# A nanobody against an ACT domain-containing protein

The surface this nanobody covers is a helix near the target's C-terminus and the strands beside it, where small and hydrophobic side chains lie among basic ones. The target is an ACT domain-containing protein from a Phycisphaerae bacterium.

Target sequence: MAFKIERIEVWSSNLHDKPGALARKLTGLTEAGVDMDFLLCRRTSAHAGLVFVAPIKGARQIQAAKREKFERDSSVSVLRVEGPNKPGTSAMISQRLAQAGINIAGVSTTGTGRKFVAYLAFDDTHDAAQALRLLHKL

Starting nanobody: QVQLQESGGGLVQAGGSLRLSCAASGNILSNSDNGWYRQAPGKEREFVAAIMKDGYPFYADSVKGRFTISRDNAKNTVYLQMNSLKPEDTAVYYCASFRNDYWGQGTQVTVSS

In silico complex, binder last:
């Protein structure tokens, strides 16, 4: 069975751990027409975090992203994996990657009806590339 | 029956450059995910570089900044430009088609000090 695999260009920004900080950034993006497929937040300290979003398309959205202090982020590689929705697909993918020694920095999955979609985030481009090859073999 | 064939290997002095090519008898390299791997004597085959369908490249840390993977879709050919070569780059280099899991026969690269 073959999965459809695509790279997702992500943008990141620092996030202060204050009420409403995330909402203000996301509102700014939404007002510029950003329709997010991917959103990931990570705490980096007691008072700080990172937020990752995708996609950002076109000059208007790019300007809004920069105004909200987002920059293109190559430190995290994200692969979007799409295929048939079967019970245990997320666990199977995670097990196969783990067996190959590949560290996953983040996972977001959803299944709707007959369709499975996962966003796999990697901190290391080598790990992302090895995952890419492994995913083609599933 | 599809076959992959690497070319462009040889002997080169440290600091030199080589350009490897990978051609396929069938149209399996264009608009698909492909990669380069290498195997030194007595070692496991290791990842060097990959190129996605949209052209986005991945590189092993040991070759970043020195090697460039590319693809000419019209010629159904994948390339690996290797600059600033080091003796530790000495290996047999293999091209791979990820979707079909086909491999070439390999081309020897030898970097002398």
């Amino acid at each position: 069975m073959a999965f459809k695999i695509e790279r997702i260009e992500v943008w990141s920004s620092n996030l202060h751990d204050k009420p409403g900080a995330l909402a203000r950034k996301l509102t700014g993006l939404t007002e510029a027409g950003v329709d997010m497929d991917f959103l990931l937040c990570r705490r980096t300290s007691a008072h700080a975090g990172l937020v990752f979003v995708a996609p950002i398309k076109g000059a208007r959205q790019i300007q809004a992203a920069k105004r909200e202090k987002f920059e293109r982020d190559s430190s995290v590689s994200v692969l979007r994996v799409e295929g048939p929705n079967k019970p245990g697909t997320s666990a199977m993918i995670s097990q196969r990657l783990a067996q190959a020694g590949i560290n996953i920095a983040g996972v977001s999955t959803t299944g709707t009806g007959r369709k499975f979609v996962a966003y796999l985030a990697f901190d290391d481009t080598h790990d992302a590339a090895q995952a890419l090859r492994l995913l083609h073999k599933l | 029956q599809v076959q992959l064939q690497e070319s462009g290997g040889g002997l080169v002095q440290a600091g030199g450059s080589l350009r490897l090519s990978c051609a396929a008898s069938g149209n399996i390299l264009s608009n698909s995910d492909n990669g380069w791997y290498r195997q030194a004597p007595g070692k496991e085959r290791e990842f060097v570089a990959a190129i996605m369908k949209d052209g986005y490249p991945f590189y092993a840390d040991s070759v970043k900044g020195r090697f460039t993977i590319s693809r000419d879709n019209a010629k159904n050919t994948v390339y690996l430009q290797m600059n600033s070569l080091k003796p530790e780059d000495t290996a047999v280099y293999y091209c791979a088609s990820f979707r079909n899991d086909y491999w070439g026969q390999g081309t020897q690269v030898t970097v002398s000090s």

Every structure and outcome here is a computed view of the interface, with nothing measured in a lab. Numbering is sequential along each chain and follows no antibody scheme. Target residues are always marked as such, and all others belong to the binder. Each round alters the running best, initially the starting nanobody.

## The CDR loops across strand and helix

Problem: Y56 in CDR2 rests against target R7. Is the Y56Q version a better binder than the running best?

Solution: No, it is predicted to be far poorer. Q56 still touches target R7 and hydrogen-bonds to its backbone, but M52 loses contact with target R7 and L79. The aromatic ring may support packing that a hydrogen bond cannot replace.

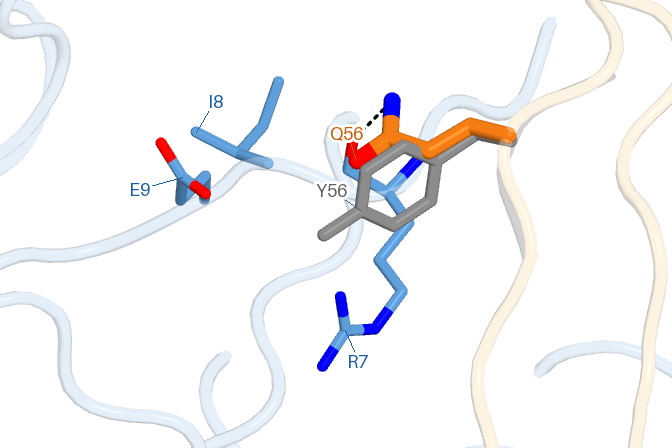
Y56Q near target R7, I8 and E9, with the old side chain gray, the new one orange and target residues blue. Each close-up shows one of several predicted models, with close polar atoms joined by dashes; the text goes by what most predictions agree on, which may be fewer bonds.

Problem: Y59 in CDR2 grazes target T125 and H126, and D101 in CDR3 forms a salt bridge with target R133. Is this binder improved by Y59W+D101K?

Solution: It appears not; predicted binding worsens sharply, and no reliable pose emerges. Lysine may be repelled by target R133, though the two substitutions cannot be separated.

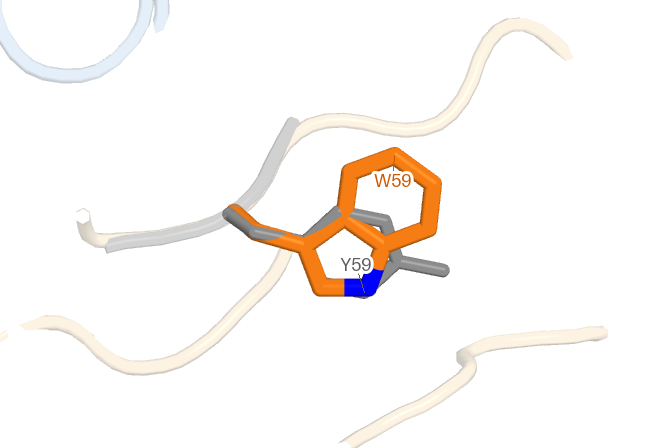
Y59W overlaid on the earlier pose, with no target residue near enough to draw.

Problem: D33 in CDR1 touches target L132 and hydrogen-bonds to target H136, while D101 pairs with target R133. Is D33E+D101G likely to gain or lose affinity?

Solution: It is expected to lose a great deal. The binder's placement becomes uncertain. Removing the salt bridge is a plausible cause, but this round alone cannot assign blame.

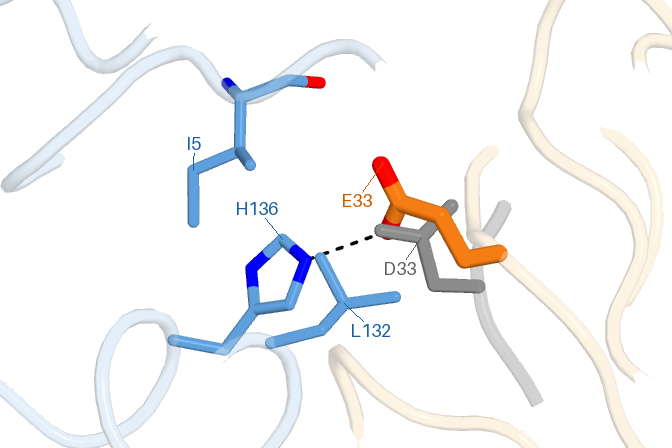
D33E with target I5, L132 and H136.

Problem: R99 in CDR3 only brushes target H136. Briefly, what does R99Q do to binding?

Solution: It has no appreciable predicted effect, and the running best stays. Q99 makes the same faint contact, suggesting that the positive charge matters little.

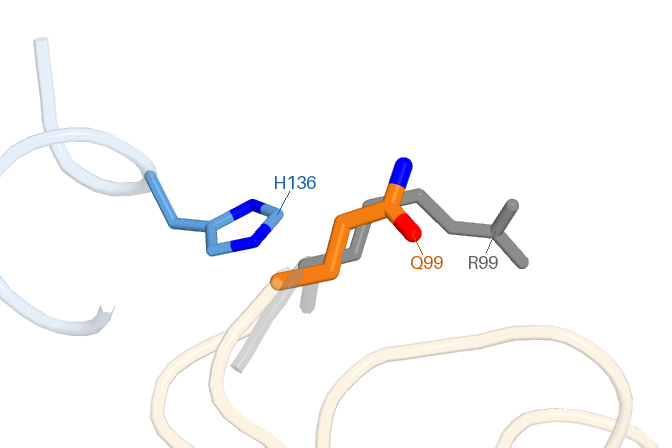
R99Q beside target H136.

Problem: D101 offers its negative charge to target R133. Does D101F make a better binder than the running best?

Solution: No, it is modelled as much poorer, without a dependable pose. This substitution stands alone, so it more directly suggests that this basic stretch of helix needs an acidic partner.

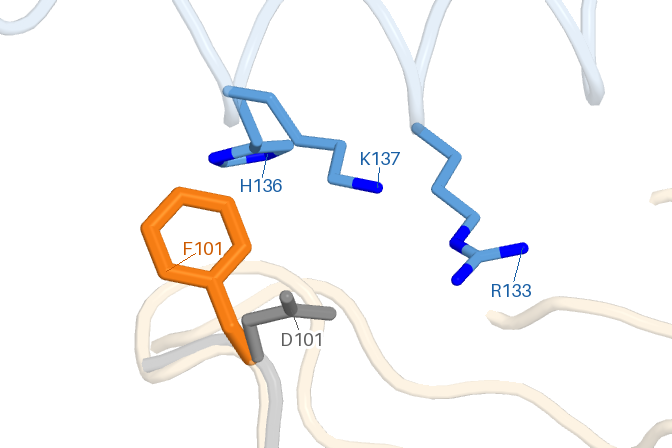
D101F overlaid on the earlier pose, with target R133, H136 and K137.

## CDR2 and the surface around target R7

Problem: F58 lies against target T125, A128 and A129, while Y59 skims target T125 and H126. Is the binder improved by F58W+Y59M?

Solution: It appears so; predicted binding improves, and this becomes the running best. W58 keeps the helix contacts and also reaches target R7, S77 and L79, while the M59 backbone hydrogen-bonds to target T125. The larger ring plausibly bridges helix and strands, although the gain belongs to the pair.

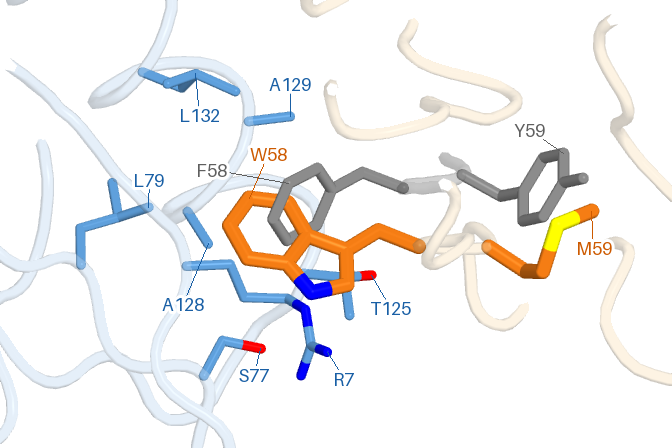
F58W+Y59M with target R7, S77, L79, T125, A128 and A129.

Problem: Y56 still leans on target R7. Is Y56L likely to gain or lose affinity?

Solution: A large loss is predicted. L56 keeps that contact, but the salt bridge from D54 to target R7 disappears, as does the M59 hydrogen bond. Since both glutamine and leucine fall short, tyrosine's flat ring may hold the arginine in a useful position.

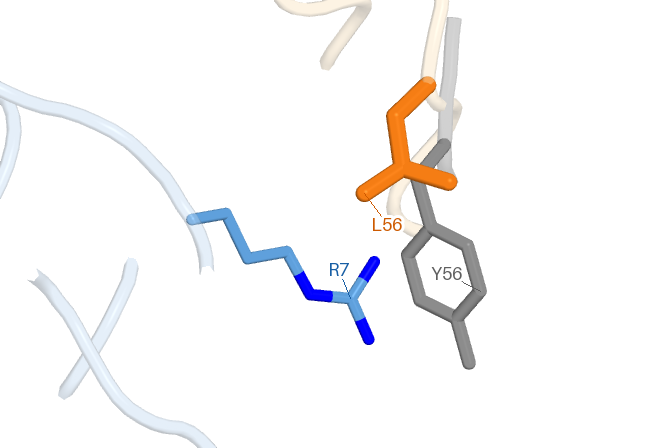
Y56L beside target R7.

Problem: M52 sits against target R7 and L132. Briefly, what does M52Y do to binding?

Solution: It severely impairs predicted binding, leaving no trustworthy arrangement of the complex. A rigid ring probably fits poorly where flexible methionine can bend between strand and helix.

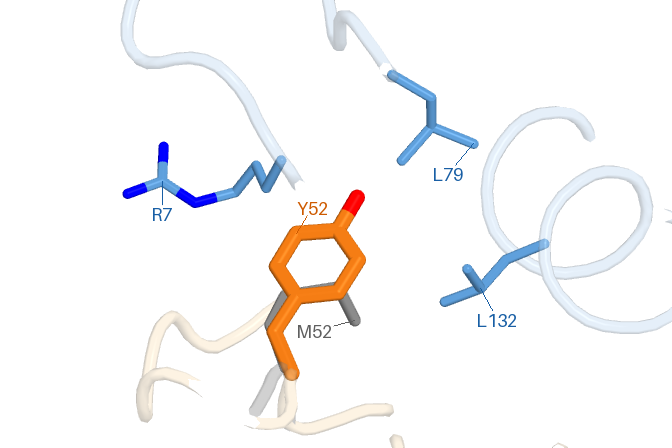
M52Y overlaid on the earlier pose, with target R7, L79 and L132.

Problem: D54 makes a salt bridge with target R7. Is the D54L version a better binder than the running best?

Solution: No, it is computed to be far poorer and cannot be placed with confidence. Leucine is similar in shape but uncharged, which points to the lost ion pair.

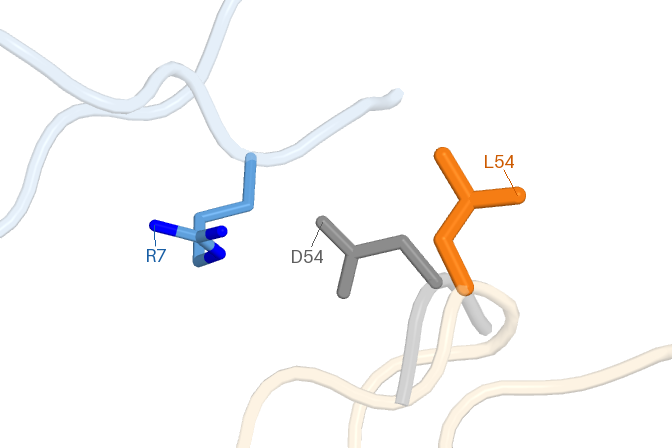
D54L overlaid on the earlier pose, with target R7.

## The helix face and the loops around it

Problem: F98 in CDR3 covers target L132 and R133. Is the binder improved by F98D?

Solution: It appears not; predicted binding falls steeply, and the pose is unresolved. Despite the nearby arginine, this site seems to need a broad nonpolar surface, and burying a carboxylate against leucine would be costly.

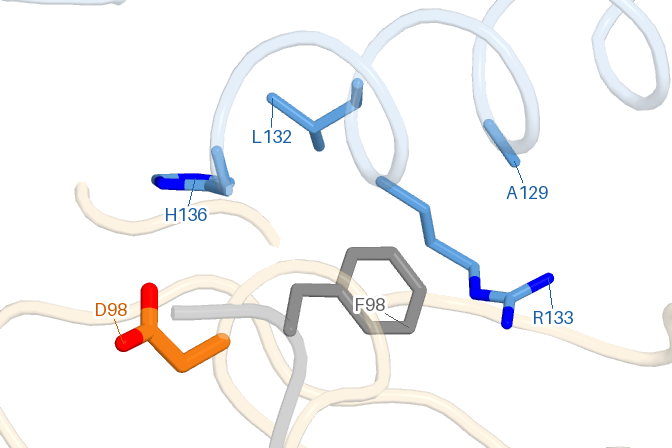
F98D overlaid on the earlier pose, with target A129, L132, R133 and H136.

Problem: In the running best, R99 rests on target H136. Is R99N likely to gain or lose affinity?

Solution: It is expected to lose affinity. N99 retains the contact, but D54 loses its bridge to target R7 and approaches the like-charged target E6, while W58 leaves target S77 and L79. These distant shifts may explain the loss, though the local contact does not show why asparagine brings them about.

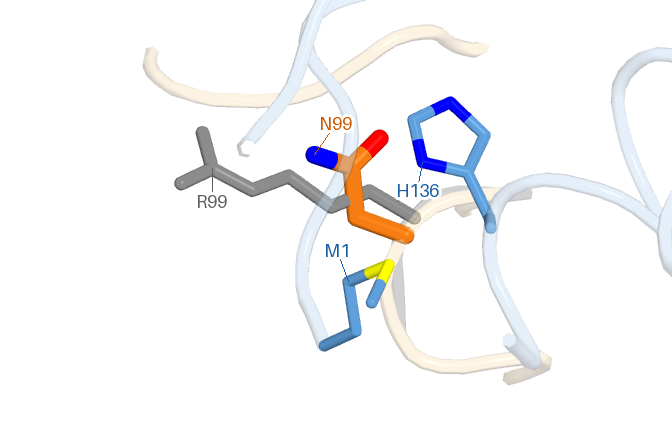
R99N with target M1 and H136.

Problem: D33 touches target L132 and hydrogen-bonds to target H136, while W58 spans the helix and strands. Briefly, what does D33N+W58M do to binding?

Solution: It greatly impairs modelled binding, and no credible pose remains. Losing the broad ring, the negative charge or both could be responsible.

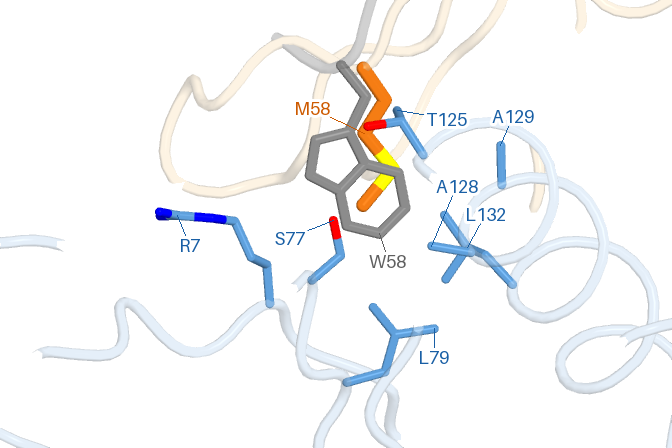
W58M with target R7, S77, L79, T125, A128 and A129.

Problem: D54 pairs with target R7, and D101 now pairs with target K137. Does D54E+D101P make a better binder than the running best?

Solution: No, the prediction is far poorer, with no settled placement. Proline removes a charge and constrains the backbone, while the longer glutamate may misalign its salt bridge. The result fits the other losses at position 101 without isolating either substitution.

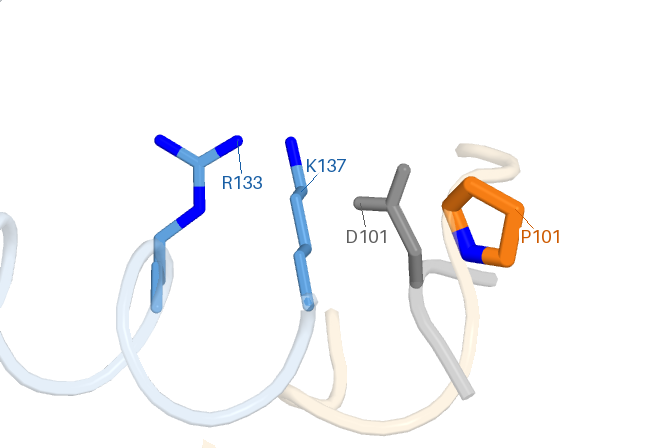
D101P overlaid on the earlier pose, with target R133 and K137.

Problem: The M59 backbone hydrogen-bonds to target T125, and R99 contacts target H136. Is the binder improved by M59Y+R99T?

Solution: It appears not; predicted binding is about the same, and neither substitution is kept. T99 maintains its contact, Y59 only grazes target T125, and the D54 salt bridge is lost, so that bridge may not be indispensable. Restoring Y59 without evident cost hints that W58 supplies the earlier gain, unless T99 compensates.

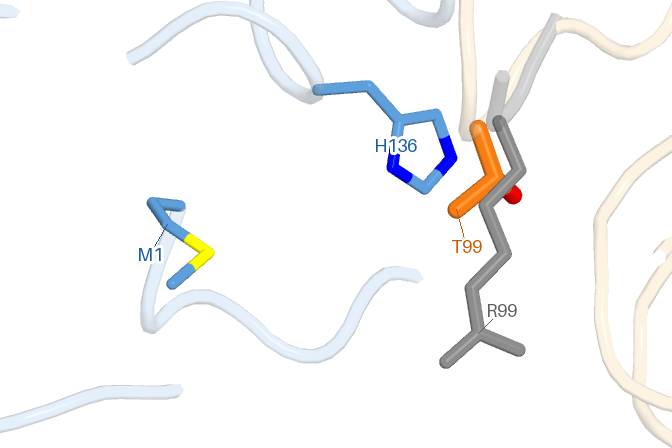
R99T with target M1 and H136.

## CDR1 and CDR3 at target L132 and H136

Problem: D33 lies against target L132 and forms a hydrogen bond with target H136. Is D33H likely to gain or lose affinity?

Solution: A loss is predicted. H33 touches both residues but hydrogen-bonds to the backbone of target I5 instead. An acidic partner for target H136 seems worth more than this new bond.

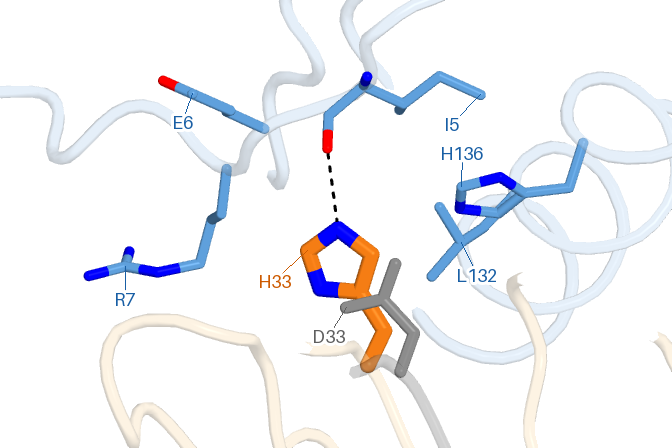
D33H with target I5, E6, R7, L132 and H136.

Problem: F98 meets target L132 and R133, and R99 meets target H136. Briefly, what does F98Y+R99Q do to binding?

Solution: It has essentially no computed effect, so the running best is unchanged. Y98 keeps the ring's contacts and adds target H136, which Q99 hardly reaches. An aromatic swap seems tolerated, although the two effects could offset each other.

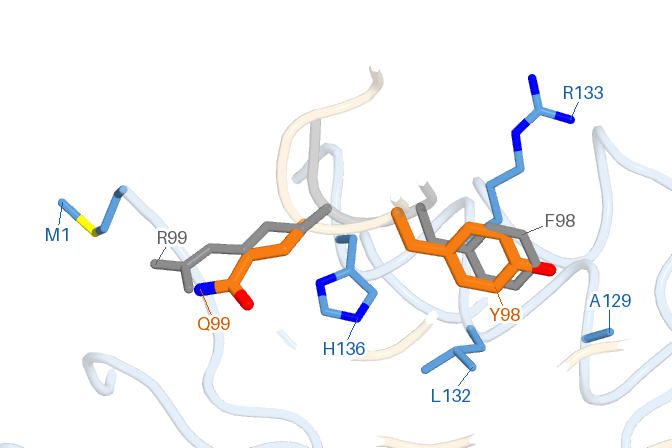
F98Y+R99Q with target M1, A129, L132, R133 and H136.

Problem: The F98 ring lies over target L132 and R133. Is the F98V version a better binder than the running best?

Solution: No, it is predicted to be much poorer, with no reliable complex. Hydrophobicity alone appears insufficient, as the short, branched valine probably cannot cover the same surface.

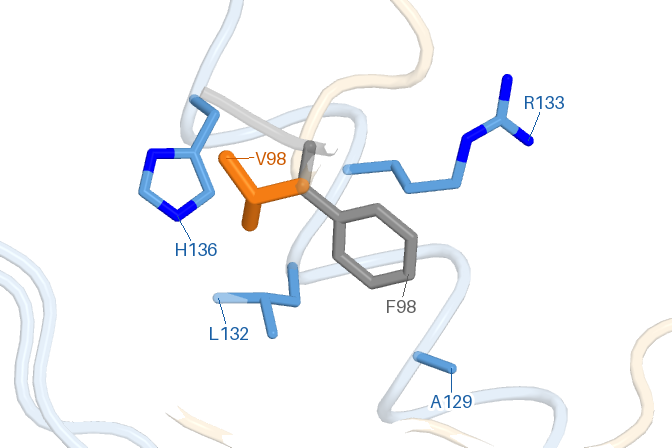
F98V overlaid on the earlier pose, with target A129, L132, R133 and H136.

Problem: D33 contacts target L132 and shares a hydrogen bond with target H136. Is the binder improved by D33E?

Solution: It appears so; predicted binding improves, and this becomes the running best. E33 keeps both interactions, and F98 gains contact with target A129. The extra methylene may let the acid reach its partner with less strain. This suggests that the earlier D33E+D101G loss comes from glycine, although that variant also differs in CDR2.

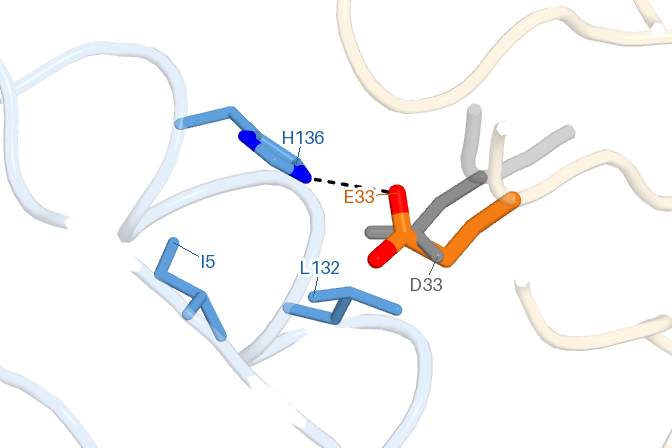
D33E with target I5, L132 and H136.

## The whole interface

The overall best design carries D33E+F58W+Y59M. It has a confidently modelled interface and is predicted to bind far better than the start.

Final sequence: QVQLQESGGGLVQAGGSLRLSCAASGNILSNSENGWYRQAPGKEREFVAAIMKDGYPWMADSVKGRFTISRDNAKNTVYLQMNSLKPEDTAVYYCASFRNDYWGQGTQVTVSS

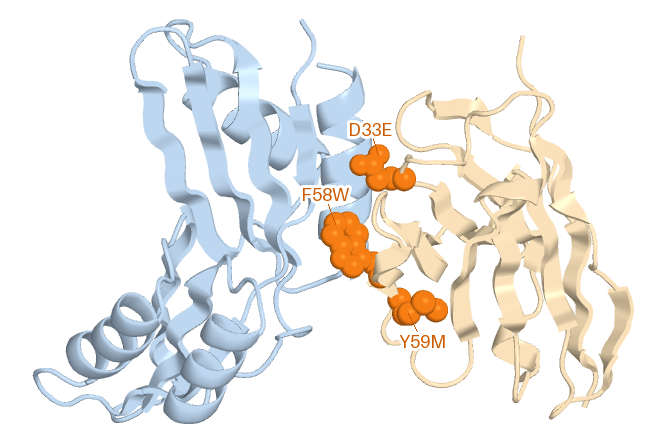
The final complex, with the target pale blue, the binder pale orange and the side chains changed by D33E+F58W+Y59M as orange spheres.

The predictions favor aromatic packing along the target helix, with acidic side chains around it. W58, introduced together with M59, joins helix to strands, while position 98 calls for a ring over target L132 and R133: phenylalanine, or apparently tyrosine. Flexible M52, aromatic Y56 and acidic D54 suit target R7. E33 partners target H136, and D101 pairs with target R133 and K137. Framework residues Y37, F47 and W103 also contact the helix, and K53 hydrogen-bonds to the backbone of target I5, but their preferences are untested.

The predictions argue against replacing the acids at positions 33, 54 and 101 with non-acidic residues, giving up the rings at 56, 98 and probably 58, or putting a bulky ring at 52. Position 99 is more forgiving, accepting glutamine and apparently threonine, though asparagine is disfavored.